Biochemist: The target is a SnoaL-like domain-containing protein from Flavobacteriales, with this sequence: MNLPVIILELLKAQADFDSKAYSECFSDTALVYDENEIHKGPDEIMKWNEKTNKMYQTQLEVLEFATSNTTNILTTKGTGTFEGSPIVLKYHFELKDGKINSLKITA

The starting nanobody, numbered sequentially along its chain, is: QVQLVESGGGLVQSGDSLRLSCTASGRIKRFLIMGWYRQAPGKRRELVADIDFLGNTNYADSVKGRFTISRDNTKDTVYLQMNSLKPEDTAVYYCNALYGSTGEEYWGKGTQVTVSS

Structural biologist: All the structures and binding effects we discuss are computational predictions, not measurements.

Biochemist: The starting nanobody is our reference. Its Phe53, in CDR2, lies against the target's Leu8, Leu11 and Lys12. Can F53W be regarded as beneficial?

Structural biologist: Yes, it is predicted to help, and this design becomes the reference. Trp53 keeps those helix contacts, reaches the target's Ala15 and hydrogen-bonds to the backbone of Leu8. The indole probably suits the site because it offers both a broader nonpolar face and an NH donor.

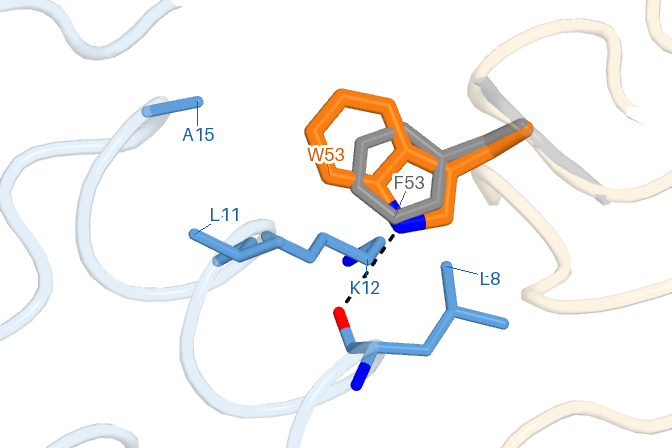
F53W beside the target's Leu8, Leu11, Lys12 and Ala15, with the old side chain gray, the new one orange and target residues blue. Throughout, dashed lines are the polar contacts of just the one model drawn; the discussion ignores those that don't recur across predictions.

Biochemist: Also in CDR2, Leu54 touches the target's Leu8, and Asn58 hydrogen-bonds to its Asn2. What do you predict for L54P with N58Q?

Structural biologist: Probably much weaker engagement, so the reference stays. The model cannot place this binder reliably. Proline restricts the backbone and may distort the loop, but the two substitutions cannot be judged separately.

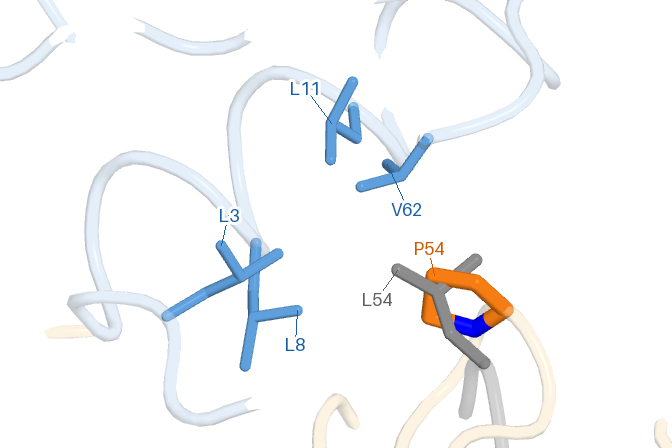
L54P with the target's Leu3, Leu8, Leu11 and Val62.

Biochemist: The binder's Arg30, in CDR1, forms a salt bridge with the target's Asp16 but sits near its positively charged Lys12. Would R30W, paired with N58Y at the Asn2 contact, leave binding unaffected?

Structural biologist: Yes, predicted binding is essentially unaffected, and we keep the reference. Trp30 rests on Lys12, while the binder's Leu32 loses that contact and Tyr58 finds no lasting partner. Relief of charge repulsion may offset the lost polar bonds, or those bonds may matter little.

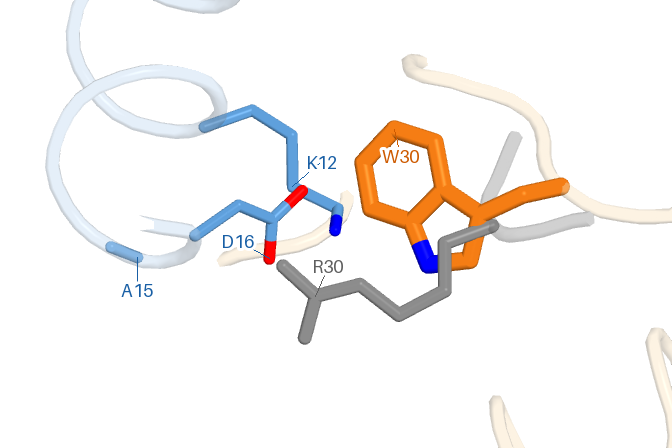
R30W with the target's Lys12, Ala15 and Asp16.

Biochemist: Gly100, in CDR3, only grazes the target's Glu9. Is the G100N design better, worse or the same as the reference?

Structural biologist: Better, by prediction, and it becomes the reference. Asn100 itself only brushes the target's Val5 and Glu9, but its neighbor Ser101 now rests against Val5 and Ile6. Replacing flexible glycine may settle the loop closer to the helix.

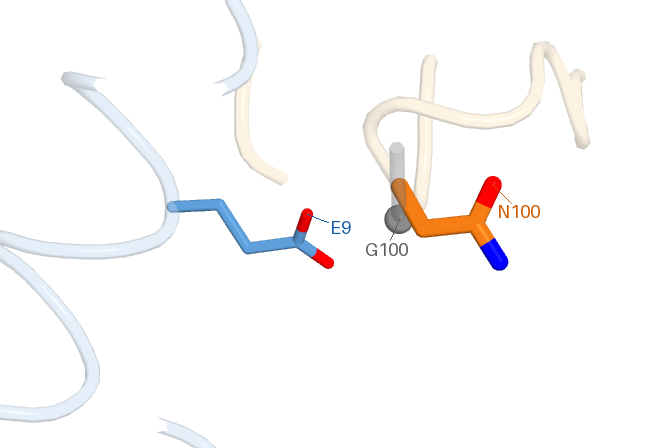
G100N with the target's Glu9.

Biochemist: Asp52, in CDR2, lies against the target's Leu8. Can D52T be considered beneficial?

Structural biologist: No, it is predicted to be strongly detrimental, and we discard it. Thr52 still touches Leu8, though the binder's Asn58 loses its hydrogen bond to Asn2. That hardly explains so large a drop. Aspartate may help shape the loop.

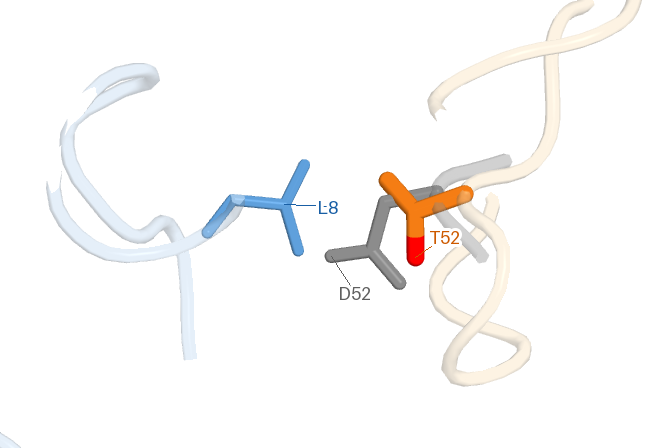
D52T with the target's Leu8.

Biochemist: The binder's Arg30 touches the target's Lys12 and pairs with Asp16, while Asn56, in CDR2, touches the target's Met1. What should R30M with N56F do?

Structural biologist: Probably strengthen engagement, and both substitutions enter the reference. Met30 gives up the salt bridge but stays against Lys12, without a competing positive charge. Phe56 spans the target's Met1 and Val62, a nonpolar patch that should suit a ring. Either substitution, or both, could account for the gain.

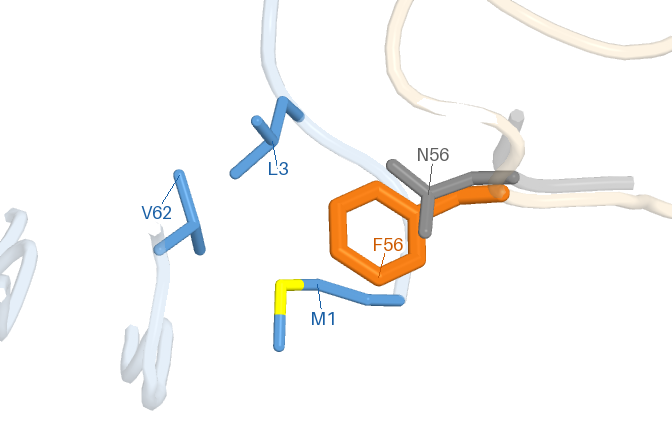
N56F with the target's Met1, Leu3 and Val62.

Biochemist: Leu98, in CDR3, sits against the target's Val5. Is it true that L98Y would leave binding unaffected?

Structural biologist: No, predicted binding drops sharply, so Leu98 stays. Tyr98 still meets Val5, but the binder's Ser101 loses the target's Ile6. The larger ring may nudge CDR3 out of position.

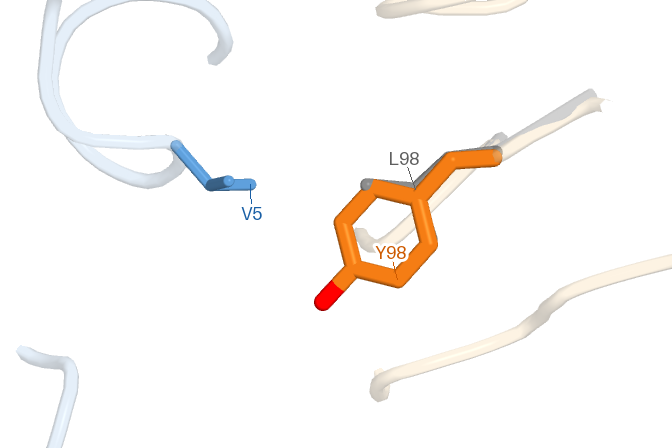
L98Y with the target's Val5.

Biochemist: Ile33, in CDR1, contacts the target's Leu8. How does I33D compare with the reference?

Structural biologist: It is predicted to be far worse, and we keep isoleucine. Asp33 makes no persistent contact, and the binder's Trp53 loses the target's Ala15. A carboxylate is costly to bury beside leucine, which probably unsettles the surrounding packing.

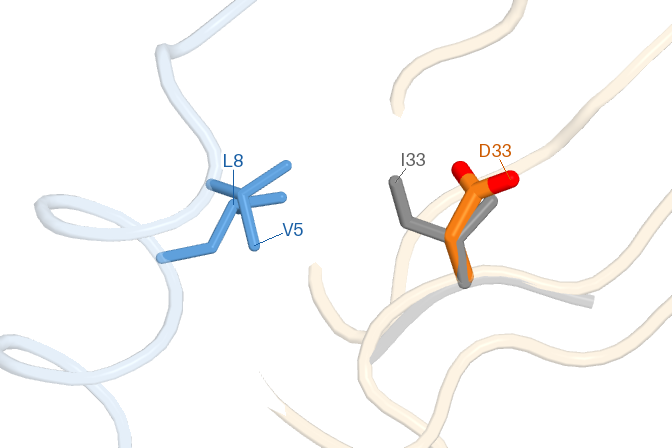
I33D with the target's Val5 and Leu8.

Biochemist: The binder's Phe56 covers the target's Met1 and Val62. Would F56V be beneficial?

Structural biologist: No, it is detrimental in the model, so the reference stands. Val56 only skims the target's Met1 and Asn2. The binder's Leu54 picks up a contact with Leu8, but that apparently cannot compensate for a side chain too short to reach Val62.

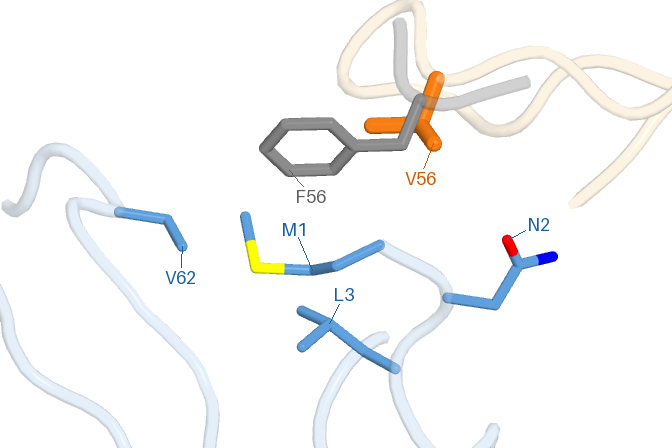
F56V with the target's Met1, Asn2, Leu3 and Val62.

Biochemist: Ser101, in CDR3, touches the target's Val5 and Ile6 and makes both backbone and side-chain hydrogen bonds to Glu9. What is your prediction for S101T?

Structural biologist: Probably weaker engagement, so we retain serine. Thr101 preserves all those interactions and adds packing against Glu9, yet the binder's Leu98 comes away from Val5. The extra methyl group may shift the loop at its neighbor's expense.

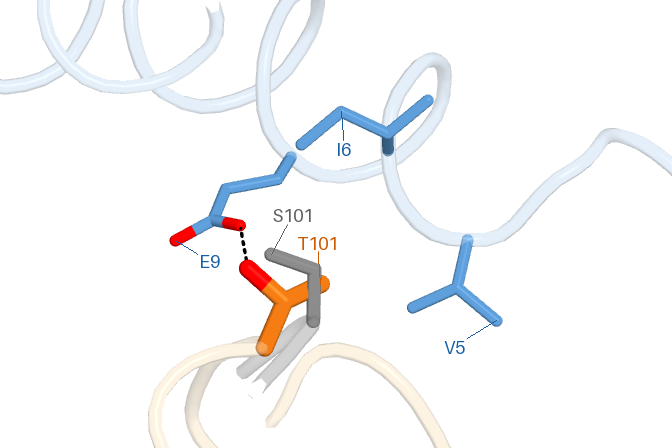
S101T with the target's Val5, Ile6 and Glu9.

Biochemist: Back at the binder's Phe56, on the target's Met1 and Val62, would F56I leave binding unchanged?

Structural biologist: No, binding is expected to drop, and Phe56 remains. Ile56 holds Met1 but misses Val62. As with valine, being hydrophobic seems insufficient without the ring's reach.

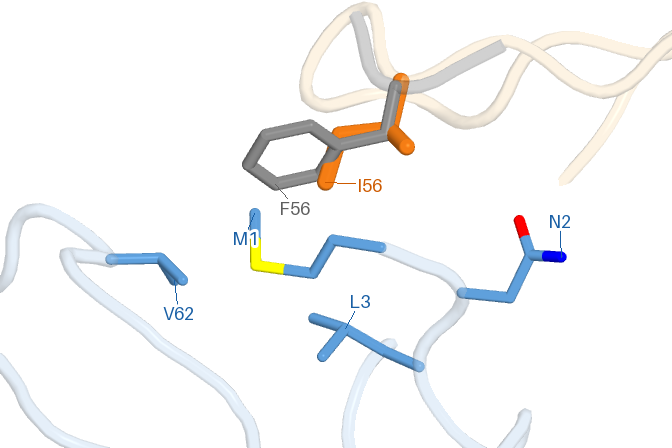
F56I with the target's Met1, Asn2, Leu3 and Val62.

Biochemist: Leu32, in CDR1, lies against the target's Glu9 and Lys12. Is the L32Y design better, worse or the same?

Structural biologist: Far worse in the prediction, so it is not carried forward. Tyr32 keeps both contacts and adds the target's Val5 and Leu8, but the binder's Trp53 loses Ala15. The ring may be wedging against the helix, touching more residues while spoiling the overall fit.

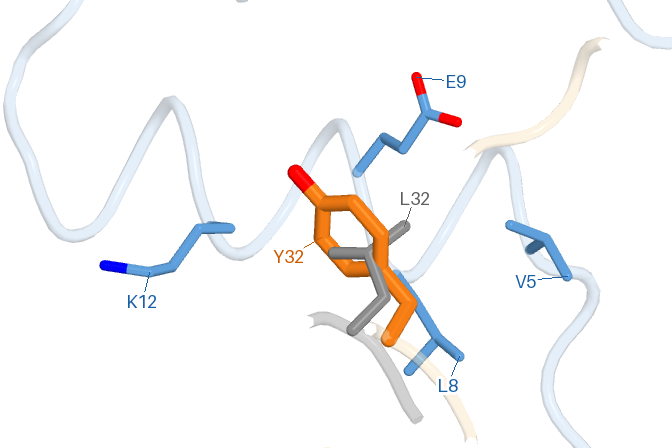
L32Y with the target's Val5, Leu8, Glu9 and Lys12.

Biochemist: In the binder, Asp52 meets the target's Leu8, and Phe56 meets its Met1 and Val62. Can D52S with F56T be regarded as beneficial?

Structural biologist: No, the pair is predicted to be very detrimental, and the reference holds. The binder shifts on the target, with Ser52 still at Leu8 and Thr56 scarcely reaching Met1. Earlier substitutions at each position were unfavorable, so both may contribute.

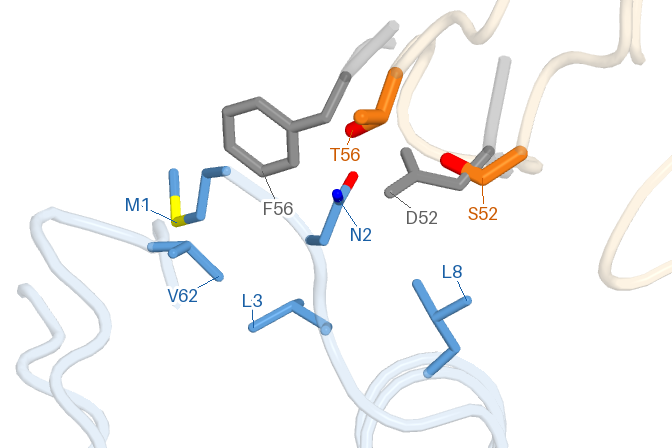
F56T and D52S with the target's Met1, Asn2, Leu3, Leu8 and Val62.

Biochemist: What consequence do you predict for D52F alone, replacing the binder's aspartate beside the target's Leu8?

Structural biologist: Probably much weaker engagement, so Asp52 stays. No trustworthy bound arrangement emerges. With small polar and large nonpolar replacements both faring badly, a specific structural role for aspartate seems plausible, though the contacts do not reveal it.

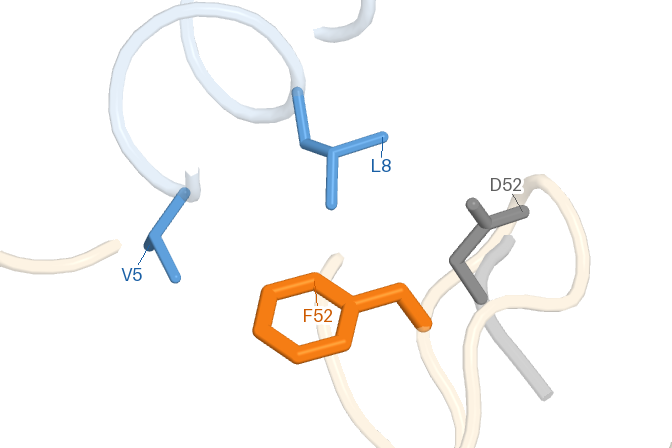
D52F with the target's Val5 and Leu8.

Biochemist: In CDR3, Leu98 touches the target's Val5, while Ser101 touches Val5 and Ile6 and hydrogen-bonds to Glu9. Would L98M with S101G leave binding unaffected?

Structural biologist: No, computed binding falls steeply, and neither is kept. Met98 stays on Val5, but Gly101 retains only the backbone hydrogen bond to Glu9. Losing serine's hydroxyl and packing is a plausible cause, although methionine may share the responsibility.

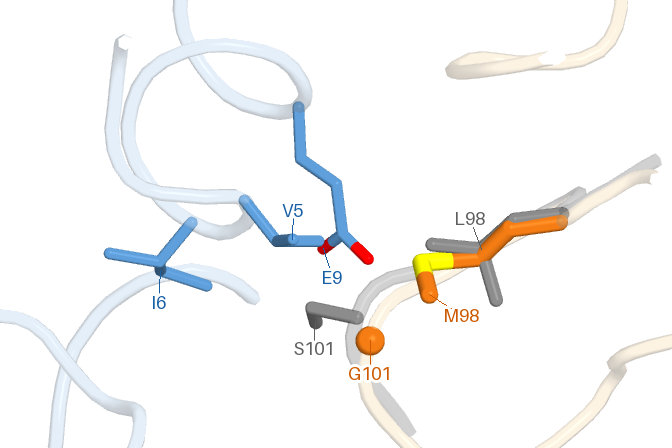
S101G and L98M with the target's Val5, Ile6 and Glu9.

Biochemist: With the binder's Phe56 lying across the target's Met1 and Val62, is F56W better, worse or the same?

Structural biologist: It is predicted to be worse, so the reference is unchanged. Trp56 touches the same two residues, so the contacts do not explain the loss. The bulkier indole may simply fit less well.

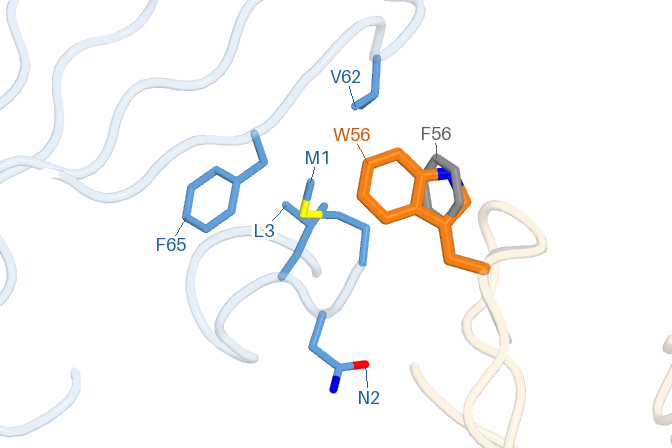
F56W with the target's Met1, Asn2, Leu3, Val62 and Phe65.

Biochemist: Which design is best overall?

Structural biologist: The one carrying R30M, F53W, N56F and G100N. It has a confidently modelled interface and is predicted to bind far better than the starting nanobody. Its sequence is: QVQLVESGGGLVQSGDSLRLSCTASGRIKMFLIMGWYRQAPGKRRELVADIDWLGFTNYADSVKGRFTISRDNTKDTVYLQMNSLKPEDTAVYYCNALYNSTGEEYWGKGTQVTVSS

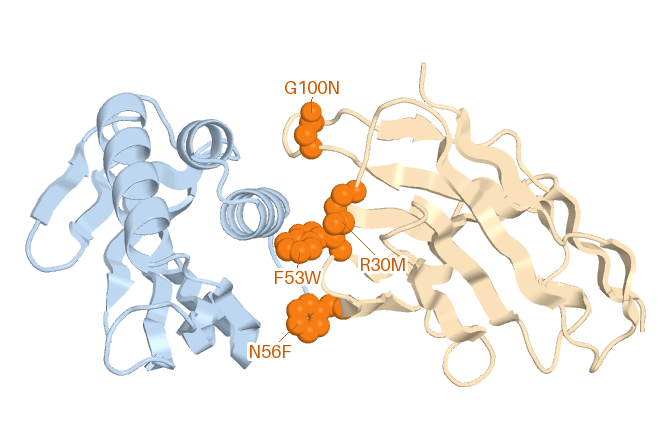
The final complex, with the target pale blue, the binder pale orange and the side chains that differ from the start as orange spheres.

Biochemist: What does this target want from a binder?

Structural biologist: The predictions favor close, largely nonpolar packing along the target's helix from Val5 to Ala15. On the binder, that means tryptophan at 53 to cover the helix and hydrogen-bond to its backbone, with aliphatic residues at 32, 33 and 98. Serine at 101 supplies hydrogen bonds to the target's Glu9, apparently helped into place by asparagine at 100. Beside the helix, phenylalanine at 56 bridges the target's Met1 and Val62 and is preferred to valine, isoleucine or tryptophan. Methionine is accommodated at 30, where the salt bridge seems dispensable.

The predictions argue against replacing the binder's Asp52, putting aspartate at 33, enlarging 32 or 98 to tyrosine, or adding a methyl group at 101. Proline at 54 and glycine at 101 are also suspect, though each appears only in a pair. An added contact is no guarantee of better predicted binding, especially when a neighboring residue loses its own.